The target is a retrotransposon gag domain-containing protein from the myrtle rust fungus, Austropuccinia psidii MF-1, and the sequence used may be just one domain of it. The site is a mostly helical surface with both nonpolar and charged residues, and the binder is a nanobody.

Target sequence: MFTLFGDPNEVRKAEKELDNLTMKESGHVLLYIADFRSLMSRIGYWGERAYIHFYGRGLASRLLNQLASHPGSFDTFQDLMDVTLESDTTYHERQKQNGGNQEKKPPATG

Starting nanobody: EVQLVESGGGQVETGGSLRLSCQASGSDTNFNVMAWFRQRPGKEREFVATIKRSDGRTTYGSSVKGRFTISRDNAKSTVYLQMNSLKPEDTAVYYCYALSYSSDSWGQGTQVTVSS

The structures and all changes in binding described here come from a model's predictions and have not been measured. Residues are numbered sequentially along each chain, without an antibody numbering scheme.

At the start, binder V33, F37, F47, Y97, L99 and W106 cover a nonpolar patch formed by target L30, L31, I33 and A34. CDR2 faces the helix bearing target E86, T89 and E93, while CDR3 reaches target R37 and Q78. Each variant is made from the best design so far, called the template, and compared with it.

## Variant 1: S100G, S102N

With S100G and S102N in CDR3, the variant comes out ahead in the prediction and becomes the template. Binder N102 keeps the serine's backbone hydrogen bond with target R37 and adds one with target Q78. Position 100 only grazes Q78 before and after, and binder L99 stops packing against R37. The added bond may explain the gain, although glycine could also help the loop settle.

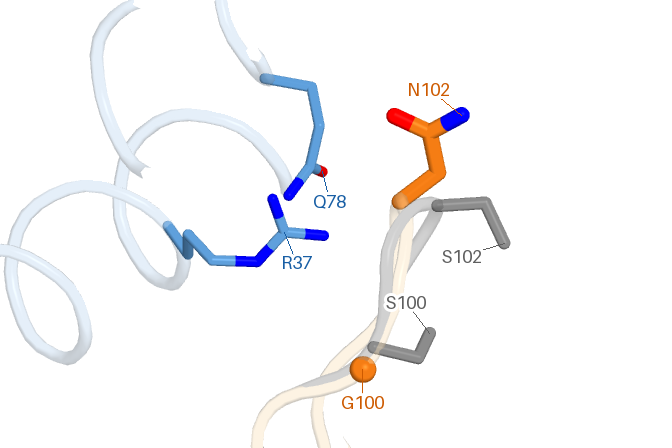
S102N and S100G beside target R37 and Q78, with old side chains in gray, new ones in orange and target residues in blue. Only one of the repeated predictions is pictured each time, with dashes for its possible hydrogen bonds; the text counts only contacts that most of the models share.

## Variant 2: T59A, Y97L, G100L

T59A in CDR2, with Y97L and G100L in CDR3, brings a large predicted loss. In the template, binder T59 rests against target T89 and H92, and binder Y97 against target L30 and A34. The variant cannot be placed reliably, so its contacts are unknown. Smaller side chains at 59 and 97 may leave both surfaces poorly covered.

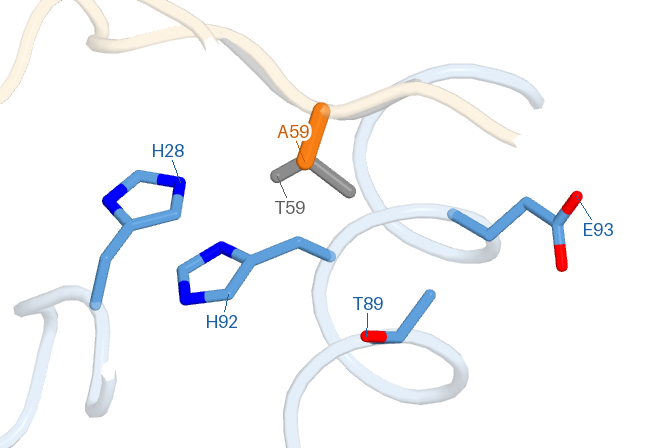
T59A overlaid on the template's pose, with target H28, T89, H92 and E93.

## Variant 3: M34R, K52R

M34R in CDR1 and K52R in CDR2 leave predicted affinity about level, and the template stays. Binder R52 preserves the lysine's salt bridge with target E86, as suits a swap that keeps the positive charge, but gives up the packing against target T89. Binder position 34 makes no lasting contact in either form.

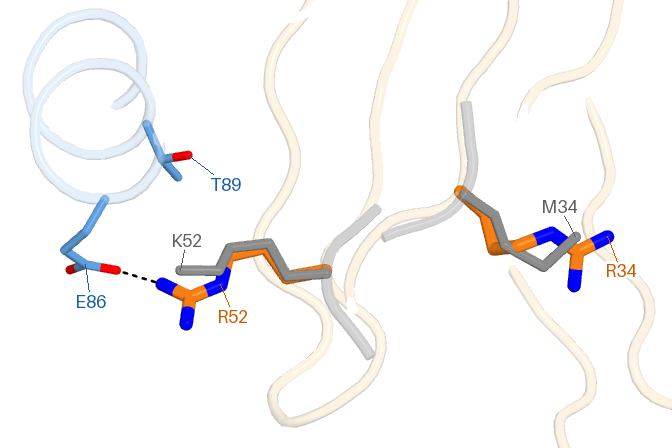
K52R and M34R, shown with target E86 and T89.

## Variant 4: N32D, Y97I, N102L

Predicted affinity falls sharply with N32D in CDR1 plus Y97I and N102L in CDR3. No dependable pose emerges. The substitutions remove the aromatic ring over target L30 and A34 and replace the asparagine bonded to target R37 and Q78. Binder N32 also lies near target D82, where an aspartate could be repelled. Any of these may contribute.

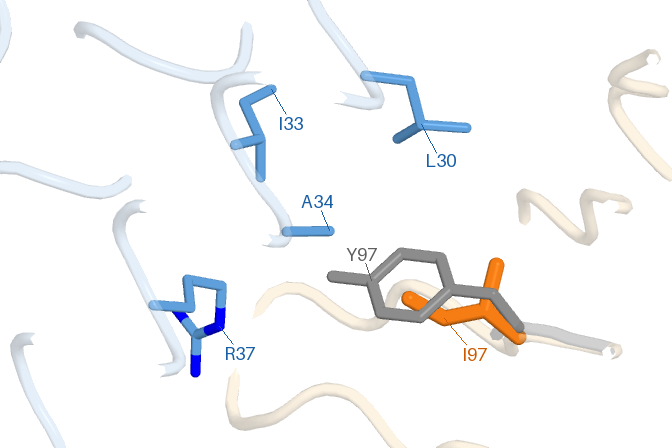
Y97I superimposed on the template's pose, near target L30, I33, A34 and R37.

## Variant 5: R57L, G100L

R57L in CDR2 and G100L in CDR3 are together predicted to weaken binding. Binder L57 still lies against target T89 and E93, but it cannot form the arginine's salt bridges with target E86 and E93. Binder K52 also loses its packing on T89. Since L100, like the glycine, hardly reaches target Q78, the missing charge is the likelier cause.

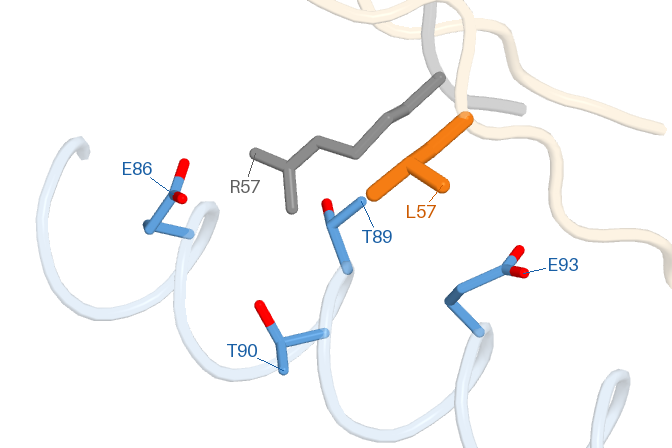
R57L opposite target E86, T89, T90 and E93.

## Variant 6: A35L, Y101P, S103R

Combining A35L in CDR1 with Y101P and S103R in CDR3 puts the variant far behind in the prediction. Its position on the target is uncertain. In the template, binder Y101 packs against target Q78, while binder A35 and S103 just brush target L30 and R37, respectively. Proline may distort the loop, arginine may repel R37, or leucine may be too bulky.

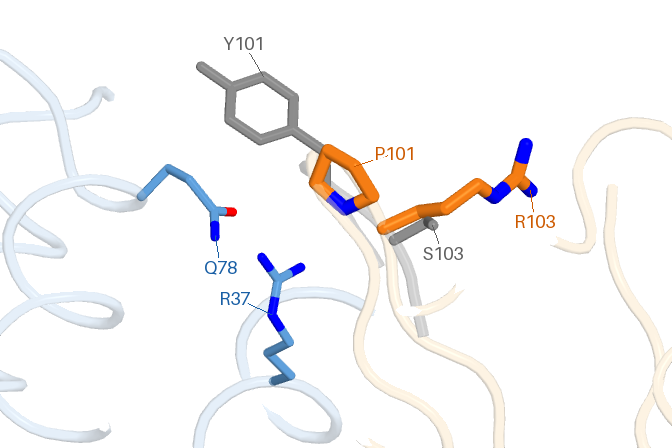
Y101P and S103R with target R37 and Q78.

## Variant 7: Y97L, D104Q

The CDR3 pair Y97L and D104Q is predicted to weaken binding greatly. The model settles on no trustworthy pose. In the template, binder D104 packs against target R37 and forms a salt bridge with it, which neutral glutamine cannot do. Leucine meanwhile removes the ring covering target L30 and A34, so the two effects cannot be separated.

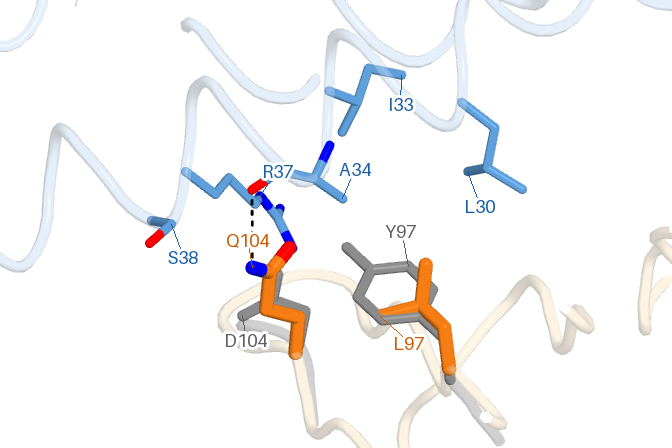
D104Q and Y97L with target L30, I33, A34, R37 and S38.

## Variant 8: R57N, T58Q

A large predicted loss follows the neighbouring CDR2 substitutions R57N and T58Q. The short, neutral N57 loses the salt bridges with target E86 and E93 and only skims that helix, while Q58 gives up a faint contact with target K96. Binder K52 no longer packs on target T89, and binder Y60 loses its backbone hydrogen bond with target H28, suggesting that this whole stretch loosens.

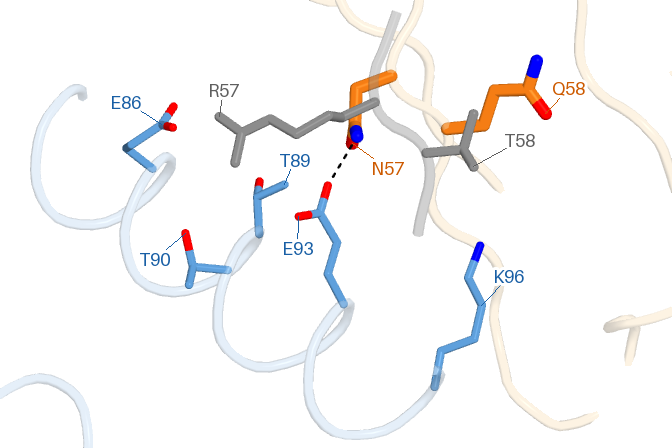
R57N and T58Q facing target E86, T89, T90, E93 and K96.

## Variant 9: Y101W, N102S

Y101W and the reversion N102S, both in CDR3, come out behind in the prediction. Binder W101 makes a backbone hydrogen bond with target Q78 in place of the tyrosine's packing. Binder S102 keeps the bond with target R37 but loses the one with Q78. This fits a useful role for N102, though the tryptophan could also be costly.

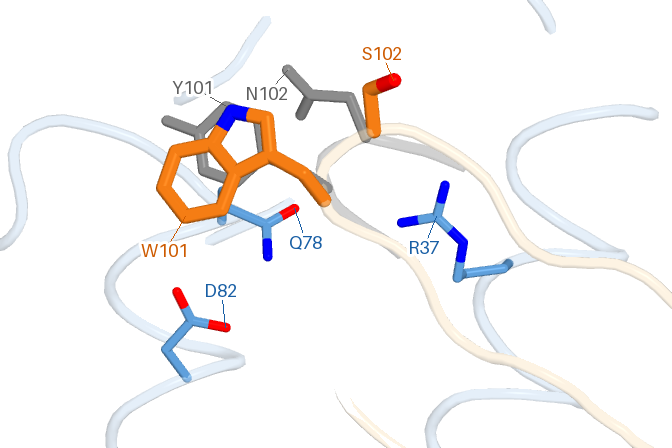
N102S and Y101W near target R37, Q78 and D82.

## Variant 10: A35V, K52R, D55N

Predicted affinity rises with A35V in CDR1 plus K52R and D55N in CDR2, and all three carry forward. Binder V35 packs against target L30, which alanine scarcely reaches. Nearby, binder T50 gains contact with L30 and binder F37 with target A34, while binder Y97 comes off L30.

Binder R52 trades the salt bridge with target E86 for packing on target L85 and a hydrogen bond to target T89. Position 55 still has no steady contact. As K52R brought no evident benefit in variant 3, a closer fit around L30 is a plausible explanation, though A35V is never tested alone.

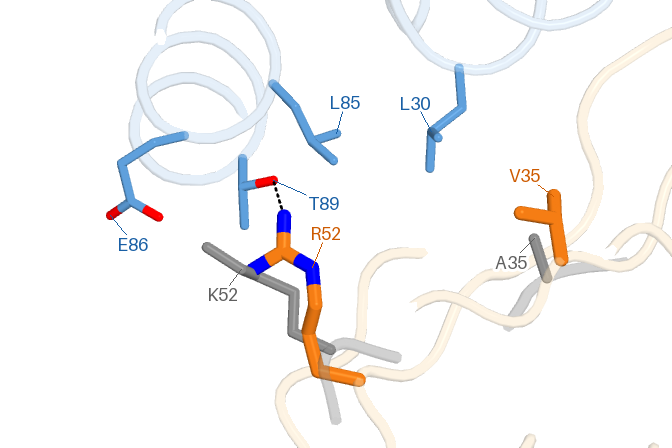
K52R and A35V with target L30, L85, E86 and T89.

## Variant 11: M34R, Y97W, Y101V

M34R in CDR1, with Y97W and Y101V in CDR3, gives a predicted gain and a new template. Where binder Y97 packs only against target A34, the broader ring of W97 covers target I33 as well. Binder V101 maintains the packing on target Q78, and binder R34 has no stable contact. Fuller coverage of the nonpolar patch is the most apparent reason, but the other substitutions may share in it.

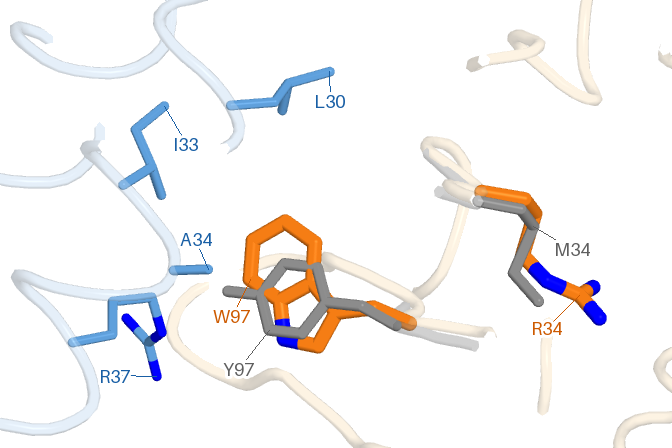
Y97W and M34R, shown with target L30, I33, A34 and R37.

## Variant 12: W97V, L99Q, D104Y

With W97V, L99Q and D104Y in CDR3, predicted affinity falls steeply. The complex is no longer modelled with confidence. In the template, binder W97 and L99 both lie on target I33, and binder D104 pairs with target R37. Shrinking the first, making the second polar and removing the charge of the third probably undoes much of the loop's fit.

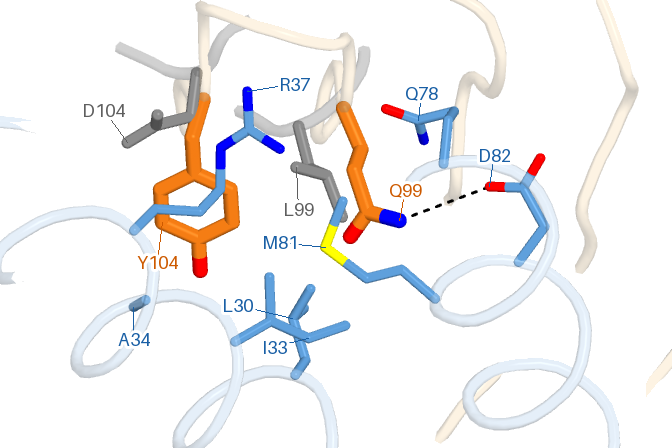
L99Q and D104Y amid target residues including I33, A34, R37 and Q78.

## Variant 13: R57L, V101D, S103N

R57L in CDR2, joined by V101D and S103N in CDR3, produces a predicted loss. Binder L57 lacks the arginine's salt bridges with target E86 and E93 and its hydrogen bond to target T90, and binder Y60 loses its bond with target H28. Binder R52 picks up E86, apparently without making up the difference.

In place of valine's packing on target Q78, D101 puts a negative charge near target D82, which is probably unfavorable. Position 103 stays marginal to the interface.

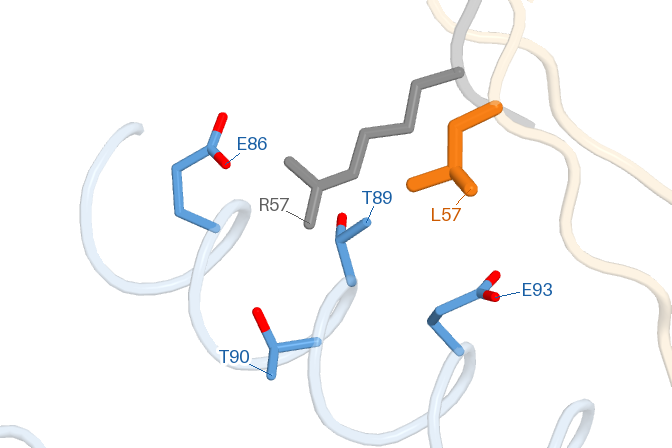
R57L alongside target E86, T89, T90 and E93.

## Variant 14: R57Y, W97I

The variant carrying R57Y in CDR2 and W97I in CDR3 comes out far behind in the prediction. With no reliable pose, only the old contacts offer a guide. Tyrosine has no positive charge for target E86 and E93, and isoleucine offers target I33 and A34 less surface than tryptophan, so both regions probably suffer.

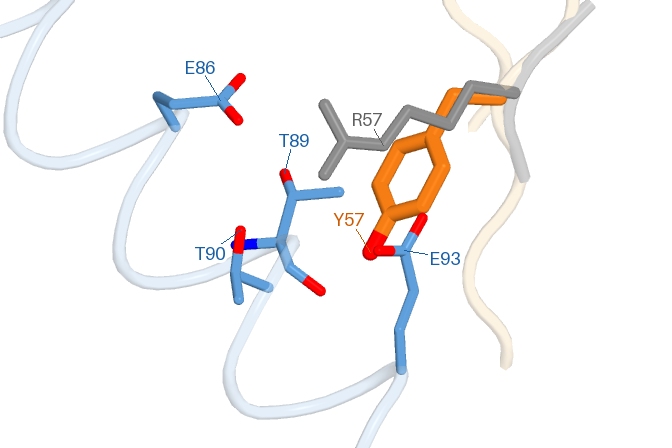
R57Y laid over the template's pose, with target E86, T89, T90 and E93.

## Variant 15: R57V, T59N

In CDR2, R57V and T59N are predicted to weaken binding. Binder V57 retains only a glancing contact with target E93, and N59 exchanges packing on target H92 for a hydrogen bond to target H28. Binder Y60 loses its own bond with H28, and binder F47 comes away from target L30. Binder R52 again pairs with target E86, but the new polar contacts seem insufficient to replace what is lost.

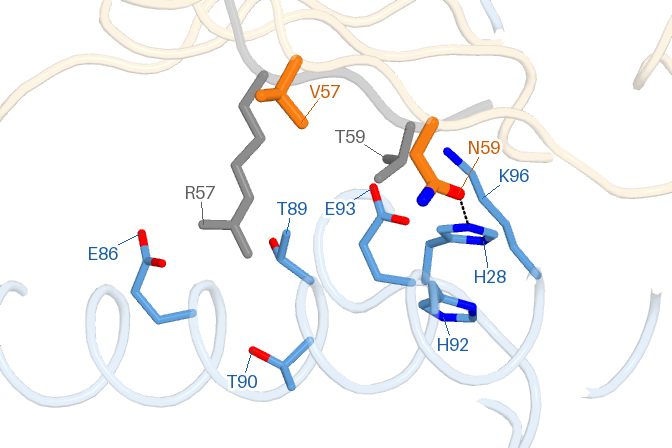
T59N and R57V with target residues including H28, E86, H92 and E93.

## Variant 16: R52S, S103R

R52S in CDR2 and S103R in CDR3 lead to a large predicted loss. The model cannot place the variant with any certainty. Serine is probably too short to keep the hydrogen bond from binder R52 to target T89, and R103 would bring a positive charge close to target R37. S103R also appears in variant 6, with a similar result, but never on its own.

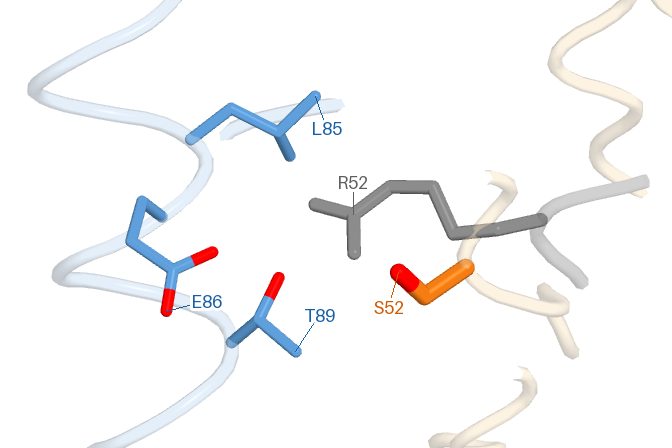
R52S mapped onto the template's pose, near target L85, E86 and T89.

## The resulting design

Variant 11 is the best design overall. It comes out far ahead of the starting nanobody in the prediction, with a confidently modelled interface, and carries M34R, A35V, K52R, D55N, Y97W, S100G, Y101V and S102N.

Final sequence: EVQLVESGGGQVETGGSLRLSCQASGSDTNFNVRVWFRQRPGKEREFVATIRRSNGRTTYGSSVKGRFTISRDNAKSTVYLQMNSLKPEDTAVYYCWALGVNSDSWGQGTQVTVSS

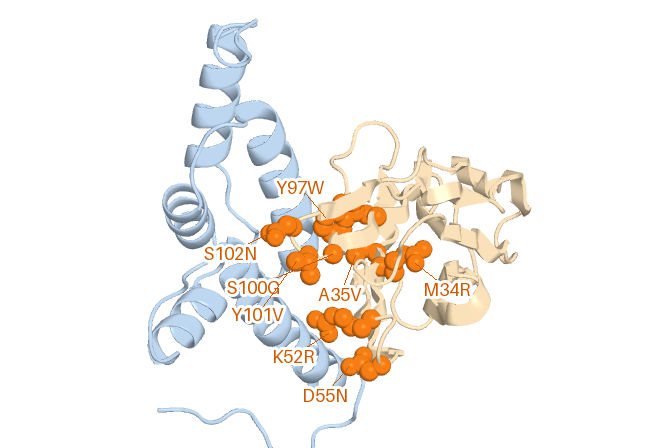
The final complex, with the target in pale blue, the binder in pale orange and side chains that differ from the start as orange spheres.

## What the predictions favor

The predictions favor close nonpolar coverage of target L30, L31, I33 and A34. Binder V33, V35, F37, F47, T50, W97, L99 and W106 supply it. A large aromatic side chain appears preferred at 97: every variant with leucine, isoleucine or valine there shows a large predicted loss, though always alongside other substitutions.

Around that patch, they favor complementary charge. Binder R57 spans target E86 and E93, and every variant that replaces it falls behind in the prediction. Binder D104 pairs with target R37, and framework R45 with target D35. A long basic residue, lysine or arginine, suits binder position 52. Beside target Q78, the favored designs have tyrosine or valine at 101 for packing and asparagine at 102.

The predictions argue against neutral residues at binder position 57 and smaller aliphatic ones at 97. More tentatively, they also disfavor losing the acid at 104, shortening 52, or placing like charges together, as with an acid at 101 near target D82 or an arginine at 103 near target R37.